Q: The target is a bacterial phage-related protein: MKWSITFYNVNVQQEIRSWPVGIHADFLRLVQLLEEFGMDLRMPHSRAMGKGLFELRCKGSEGIGRAFYCTVKGQNIVILHSFIKKTQETPAKELRTAQKRLKEVKNG

The starting minibinder is: QSEKLRRKALIAVYGLFSFFGKPKKAYNYIKKISKKEQKDYKRYVKIGIKLLKRSRDKYYAKLIKALIKFLEELKKLL

Here is the predicted structure of the unmutated complex.
Amino acid sequence: MKWSITFYNVNVQQEIRSWPVGIHADFLRLVQLLEEFGMDLRMPHSRAMGKGLFELRCKGSEGIGRAFYCTVKGQNIVILHSFIKKTQETPAKELRTAQKRLKEVKNG
Amino acid sequence: QSEKLRRKALIAVYGLFSFFGKPKKAYNYIKKISKKEQKDYKRYVKIGIKLLKRSRDKYYAKLIKALIKFLEELKKLL
């Protein structure tokens, strides 16, 4: 059964659109996998972050991108937040943004 | 063509582009793998070009143009 993918808002979509084209292409590759496998998608493609938050692990020749997502009713996935990774660690700000949006999507 | 085959083709061409970036690098990789896998990539490249040219997604227009150019050049090498 196929999963539907949406974005939290247009800014998340525009951020990913602004990514270097190689990283952007890897996001699209991972979206194909995510549409097919949904919650069954595992490392190295996806990482569970706890409390229903997940992370798509995008990689291209230009570097690394991350897209946080969650599931909602009816096999729907919402891409909550995205960023280009500049360090080994995910900045706490990016995680907090994703967690805030997760609560909003789950409550609404 | 089946929905599964279309998905496999897209996964392959996005991966080739994201990992290699340039057609010659992708070709050098492909010529070193098994003949069966080379045949699969030739098929996926053709399917990928067809699917991407029919795309109407404005949000991916820059990527789609770059990817079509990459795949057309790769197709010539294969």
């Amino acid at each position: 059964m196929k999963w539907s993918i949406t974005f939290y808002n247009v800014n998340v979509q525009q951020e990913i659109r602004s990514w270097p084209v190689g990283i952007h292409a890897d996001f699209l590759r991972l979206v194909q996998l995510l549409e097919e496998f949904g919650m069954d998608l595992r490392m190295p493609h996806s990482r569970a972050m706890g409390k229903g938050l997940f992370e798509l692990r995008c990689k291209g020749s230009e570097g690394i991108g991350r897209a946080f997502y969650c599931t909602v009713k009816g096999q729907n996935i919402v891409i909550l937040h995205s960023f280009i990774k500049k360090t080994q660690e995910t900045p706490a700000k990016e995680l907090r943004t994703a967690q805030k949006r997760l609560k909003e999507v789950k409550n609404g | 063509q089946s929905e599964k085959l279309r998905r496999k083709a897209l996964i392959a061409v996005y991966g080739l582009f994201s990992f290699f970036g340039k057609p010659k690098k992708a070709y050098n990789y492909i010529k070193k793998i098994s003949k069966k896998e080379q045949k699969d990539y030739k098929r996926y490249v053709k399917i990928g070009i067809k699917l991407l040219k029919r795309s109407r997604d404005k949000y991916y227009a820059k990527l789609i143009k770059a990817l079509i150019k990459f795949l057309e050049e790769l197709k010539k090498l294969l």

How does it sit?

A: Binder helix 1 lies along the target's V21 to E36 stretch, with R7 at the acidic end, I11 and Y14 midway, and S18 against target G22, A25 and D26. From helix 4, binder L63 covers target V21, H24, A25 and L28. None of these binders has been made or tested, so structures and outcomes alike are predictions. Each step modifies the parent sequence, the best binder so far.

Q: Binder F19 has no steady target contact. True or false: F19Q and the parent sequence are predicted to bind about equally?

A: False; the variant is predicted to bind better, and F19Q is kept. Q19 has no steady partner either, so contacts don't explain the gain.

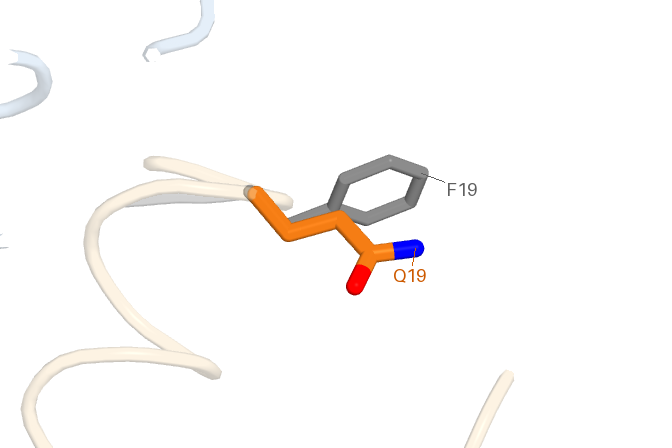
F19Q, with the old side chain gray and the new one orange; target residues, blue in close-ups, are too distant to appear here. Each close-up shows one of several predicted models, with close polar atoms joined by dashes; the text follows the consensus of the predictions, so the two can differ.

Q: Binder Y14 rests on target L28, R29 and Q32, while S18 hydrogen-bonds to target D26 and, backbone to backbone, S61. In which direction does Y14R+S18Y push binding?

A: Sharply downward, in the prediction. No reliable bound arrangement emerges. Charge repulsion near target R29 or crowding at binder position 18 could be responsible.

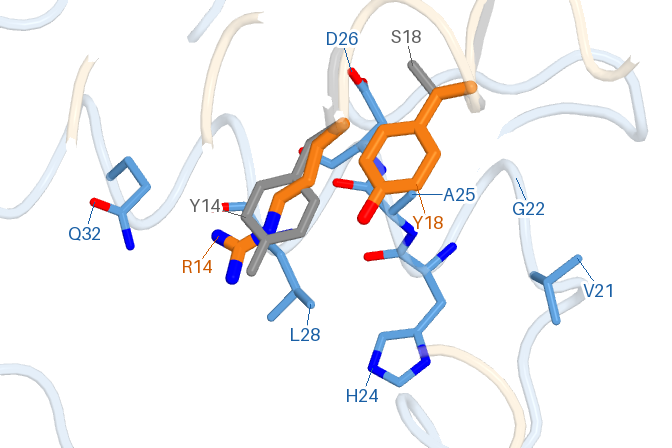
Y14R+S18Y laid onto the parent's pose, near target A25, D26, L28 and Q32.

Q: S18G removes the side chain that meets target A25 and D26. What is the expected affinity change?

A: A decrease. Glycine keeps the backbone bond to target S61 but loses the packing and the D26 hydrogen bond, suggesting that serine's small side chain contributes.

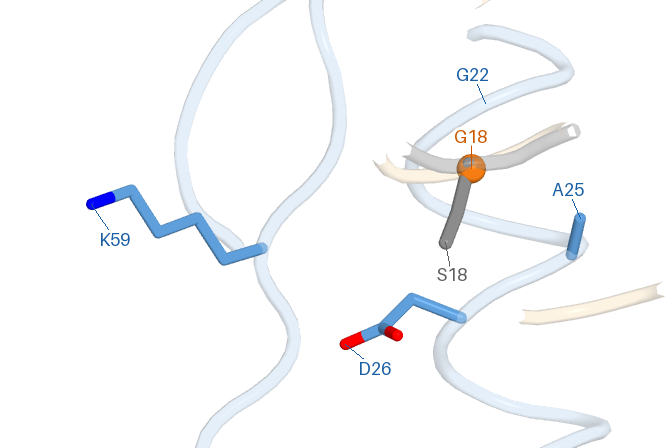
S18G beside target G22, A25, D26 and K59.

Q: Binder S18 bonds to target D26, and the binder's loop residue Y59 leans on target R17. Is predicted binding better after S18N+Y59Q, or not?

A: It's far worse, with no dependable placement of the binder. Asparagine may be too large for serine's spot, though this step cannot separate the substitutions.

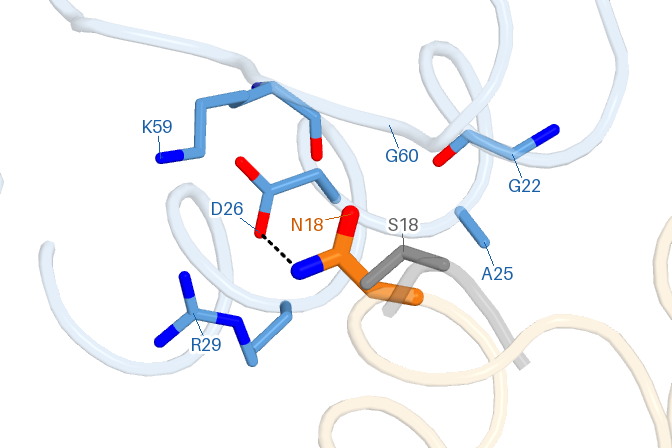
S18N among target G22, A25, D26 and R29.

Q: Binder R7 hydrogen-bonds to target Q32, forms a salt bridge with E35 and lies against E36. True or false: R7M leaves predicted binding about the same?

A: False; it is predicted to be far weaker. Methionine keeps only the contact with target E36, and binder L10 leaves target Q32. A nonpolar chain presumably cannot replace arginine's charge and hydrogen-bond donors.

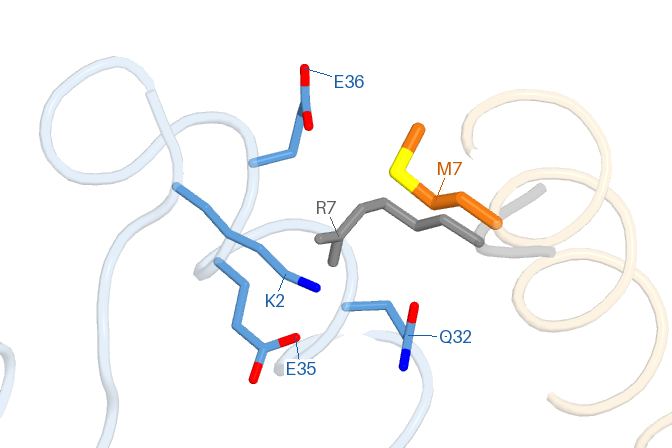
R7M near target K2, Q32, E35 and E36.

Q: Binder L63 nestles among target V21, H24, A25 and L28. Which way does L63W push binding?

A: Steeply down, as modelled. Tryptophan keeps all four contacts and bonds to target V21's backbone, while binder Y60 reaches target R17. The contacts don't explain the loss; the large ring may fit awkwardly.

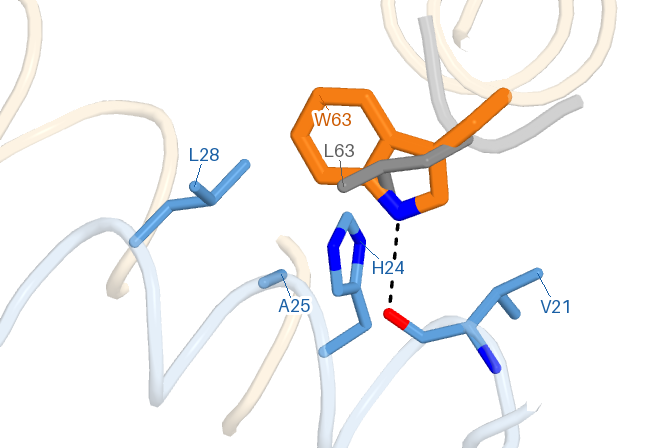
L63W against target V21, H24, A25 and L28.

Q: Early in helix 1, binder E3 forms a salt bridge with target K2. What affinity change is expected for E3D?

A: None to speak of, and the parent sequence stays. The shorter aspartate loses the bridge, which therefore seems to matter little.

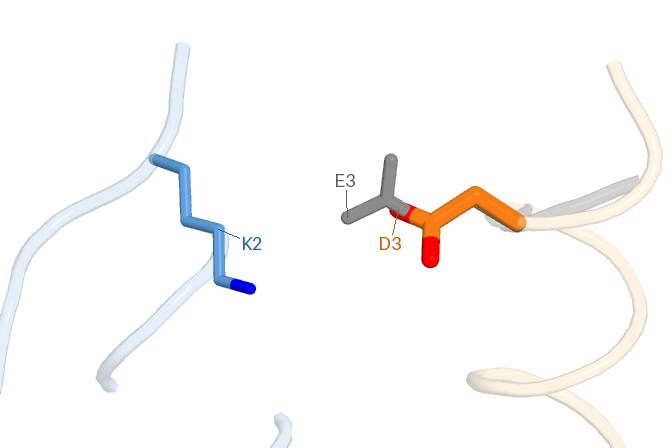
E3D beside target K2.

Q: Binder R7 engages target Q32, E35 and E36, and binder L10 also touches Q32. Does R7K+L10I improve predicted binding, or not?

A: No, it's much worse. Lysine makes only a salt bridge to target E36, and isoleucine has no steady contact. Binder I11 loses target L33, while Y14 gains target A25. Losing the network around target Q32 is a likely cause.

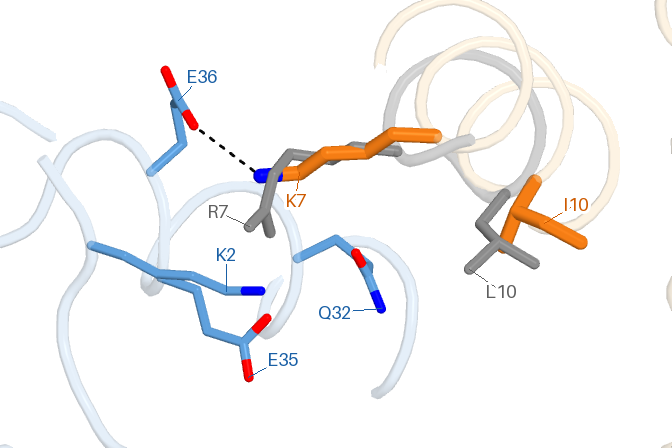
R7K+L10I near target K2, Q32, E35 and E36.

Q: Binder S18 sits against target A25 and D26. True or false: S18T and the parent sequence are expected to bind about equally?

A: False; the variant is predicted to bind far worse and has no trustworthy pose. Threonine retains a hydroxyl, but its branching methyl may crowd this site or suit the helix poorly.

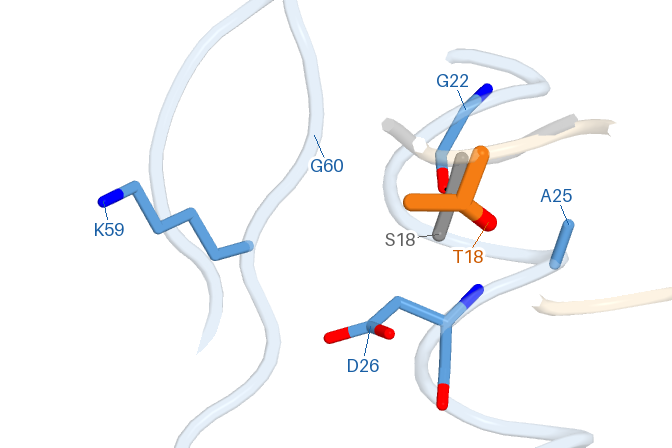
S18T beside target G22, A25, D26 and G60.

Q: Binder R7 and L10 share target Q32, with R7 also bridging to target E35. Where does R7K+L10M send binding?

A: Downward, by prediction. Lysine is left near the like charge of target K2, and methionine only grazes Q32. Target A25 gains binder Y14 but loses S18. Lysine again seems unable to reproduce arginine's bonds, though it fares less badly with M10 than with I10.

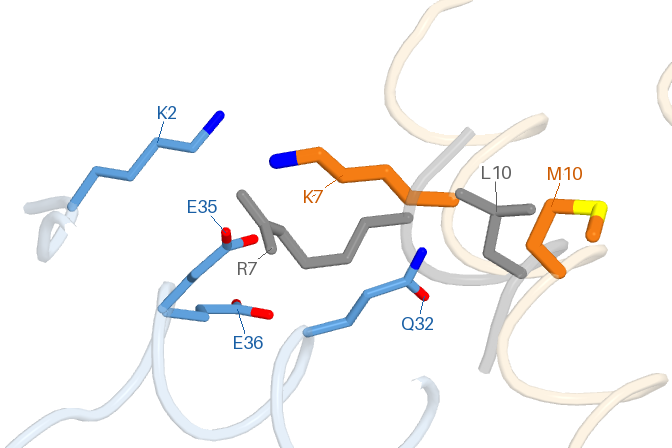
R7K+L10M near target K2, Q32, E35 and E36.

Q: S18H puts a ring where serine meets target A25, D26 and S61. What is the expected affinity change?

A: A large decrease. The binder has no convincing placement, consistent with too little room for a bigger side chain.

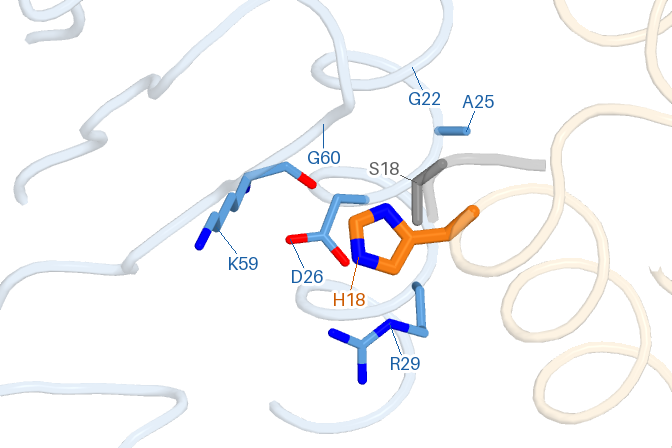
S18H among target G22, A25, D26 and R29.

Q: In the binder's loop, Y60 rests on target H24. Is predicted binding better after Y60D, or not?

A: Better, yes, and Y60D joins F19Q in the parent sequence. Aspartate only brushes target R17. Attraction between their opposite charges may help, but so slight a contact leaves the reason uncertain.

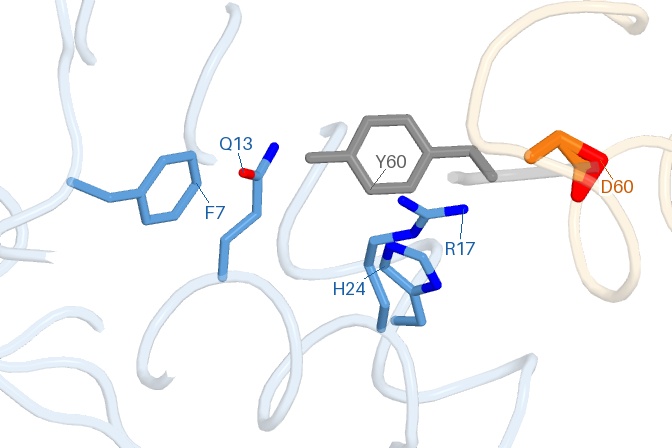
Y60D near target F7, Q13, R17 and H24.

Q: Binder L10 lies against target Q32. True or false: L10Y makes little difference to predicted binding?

A: False; it is predicted to bind worse. Tyrosine still touches Q32, but binder Y14, F17 and L63 lose target R29, G22 and L28 respectively. The added bulk may nudge the whole interface.

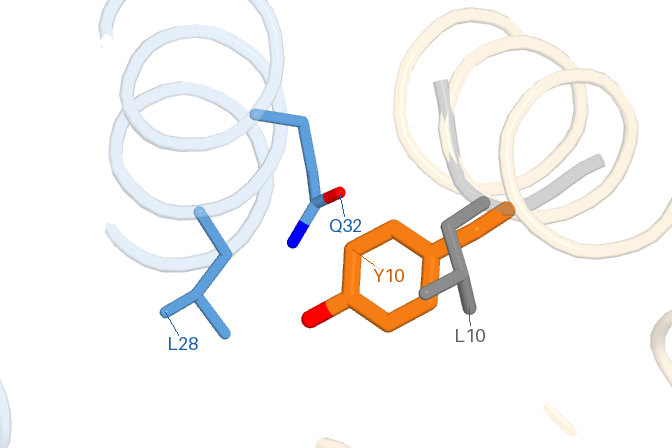
L10Y beside target L28 and Q32.

Q: Binder G15 grazes target R29, and L63 covers the patch around target V21 and L28. In which direction does G15W+L63Q move binding?

A: Far downward in the prediction, with no reliable pose. Polar glutamine may suit that largely hydrophobic patch badly, but tryptophan could also be responsible.

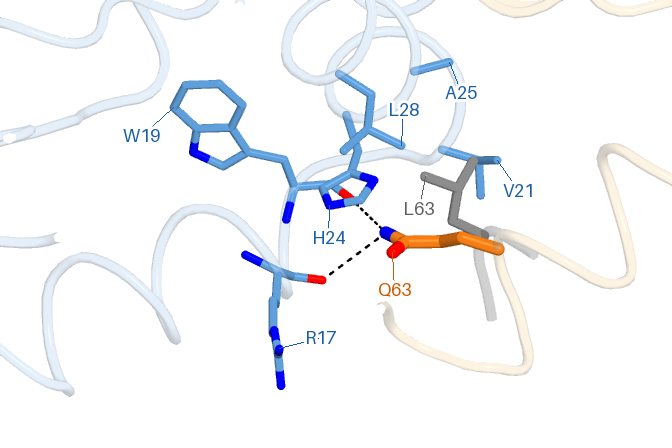
L63Q near target V21, H24, A25 and L28.

Q: L63P replaces the helix 4 leucine touching target V21, H24, A25 and L28. What should happen to affinity?

A: A large drop is expected. Proline loses target A25 and, lacking a backbone NH, may distort the helix. Binder Y59 moves from target R17 to V31 and E35, binder D60 settles against R17, and binder F17 loses target G22.

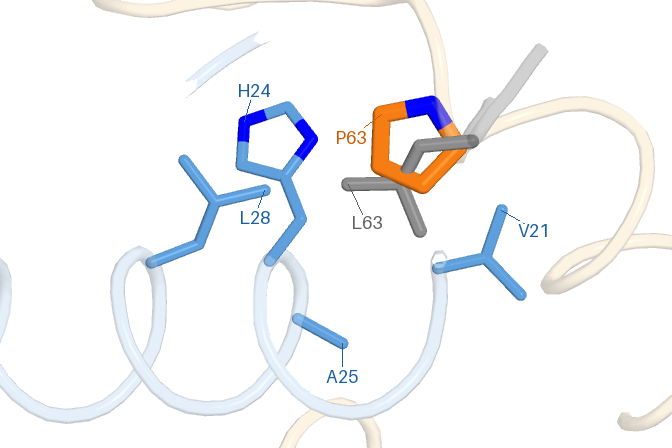
L63P against target V21, H24, A25 and L28.

Q: And L63R, at that same leucine's patch: is predicted binding better, or not?

A: It's far worse. Arginine bonds to the backbones of target R17 and W19 but gives up A25 and L28, while target G22 trades binder F17 for S18. The new polar bonds apparently cannot replace leucine's fit.

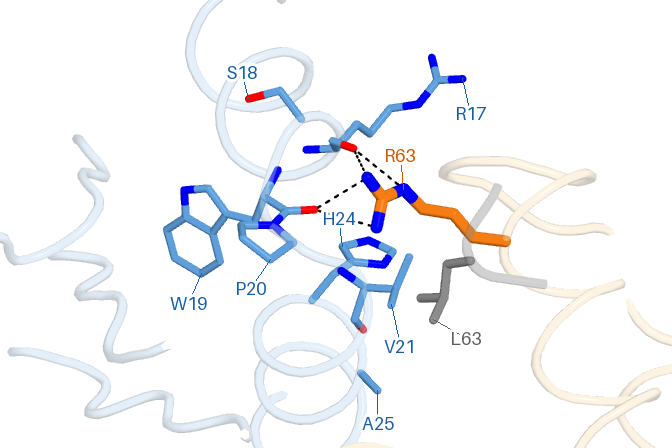
L63R near target R17, W19, V21 and H24.

Q: Binder Y59 bonds through its backbone to target R17. True or false: Y59Q and the parent sequence are predicted to bind about equally?

A: True, and the substitution is not kept. Glutamine touches and hydrogen-bonds to target R17, which also gains a salt bridge from binder D60. This tolerance points toward S18N as the trouble in the earlier pair, although the parent sequence now differs.

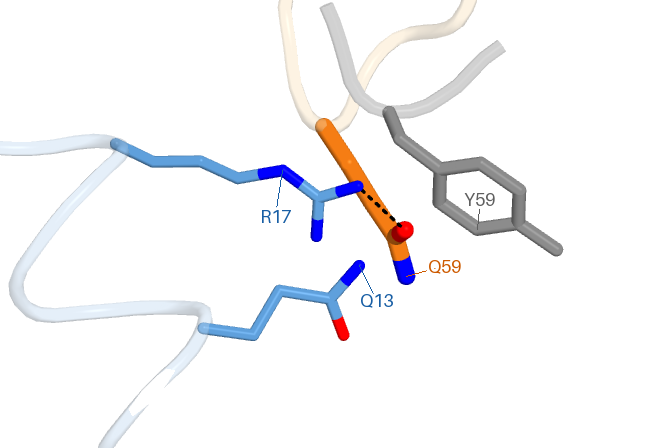
Y59Q beside target Q13 and R17.

Q: Binder G15 scarcely reaches target R29, and S55, in binder helix 3, has no steady contact. Which way does G15Y+S55N push binding?

A: Upward, as predicted, and both substitutions are carried forward. Tyrosine lies against target R29, while N55 has no steady partner. Binder S18 gains target G22 and Q19 bonds to target K59's backbone, though Y59 loses its bond to target R17. An aromatic ring against arginine is plausibly favorable, but neither substitution is assessed alone.

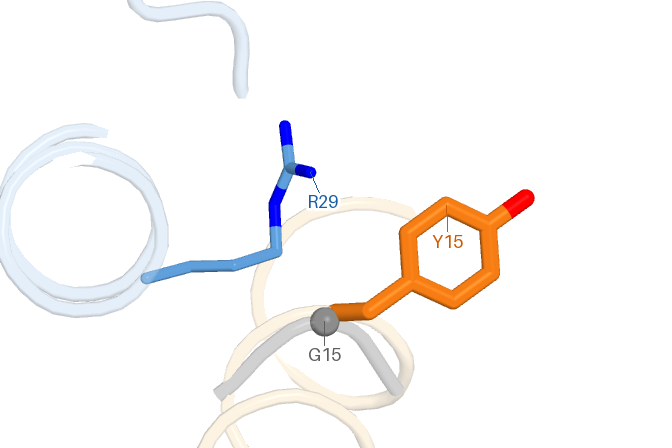
G15Y beside target R29.

Q: Binder Y14 rests on target L28 and R29. What is the expected affinity change for Y14W?

A: A decrease. Tryptophan adds target A25 and Q32, but binder R7 loses its salt bridge to target E35, its E36 contact and a side-chain bond to Q32, gaining a backbone bond instead. The larger ring seems to displace more valuable interactions.

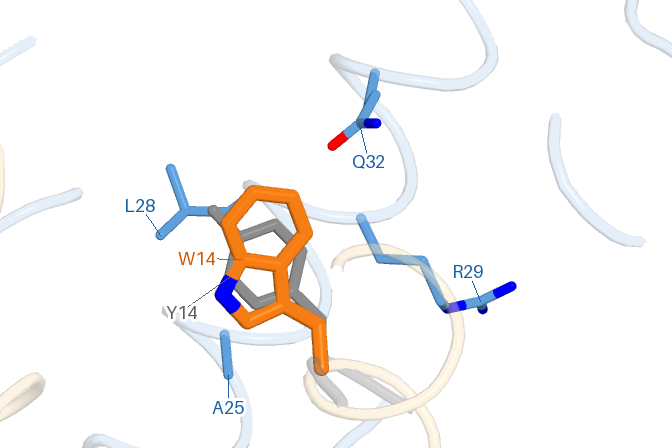
Y14W against target A25, L28, R29 and Q32.

Q: Which design comes out best overall?

A: F19Q+Y60D+G15Y+S55N, which has a confidently modelled interface and is predicted to bind far better than the start. Its sequence is: QSEKLRRKALIAVYYLFSQFGKPKKAYNYIKKISKKEQKDYKRYVKIGIKLLKRNRDKYDAKLIKALIKFLEELKKLL

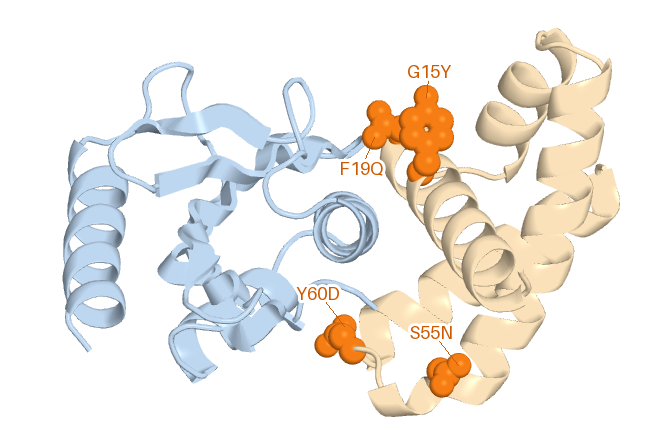
The whole final complex, with the target pale blue, the binder pale orange and the side chains that differ from the start as orange spheres.

Q: What does this target want from a binder?

A: The predictions favor three binder anchors: arginine at 7 to bond with target Q32 and E35, serine at 18 to fit beside target A25 and D26, and leucine at 63 for the patch around target V21 and H24. Between them, binder I11 and F17 supply packing, though neither is varied, and tyrosines at 14 and 15 meet target R29, the latter arriving together with N55. Glutamine at 19 and aspartate at 60 are preferred to the original aromatics, while positions 3 and 59 tolerate the substitutions tried.

The predictions disfavor enlarging or removing the side chain at 18, methionine or the lysine combinations at 7, and bulk, charge or proline at 63. They also warn against bulkier aromatics at 10 and 14, which keep or add local contacts at their neighbors' expense.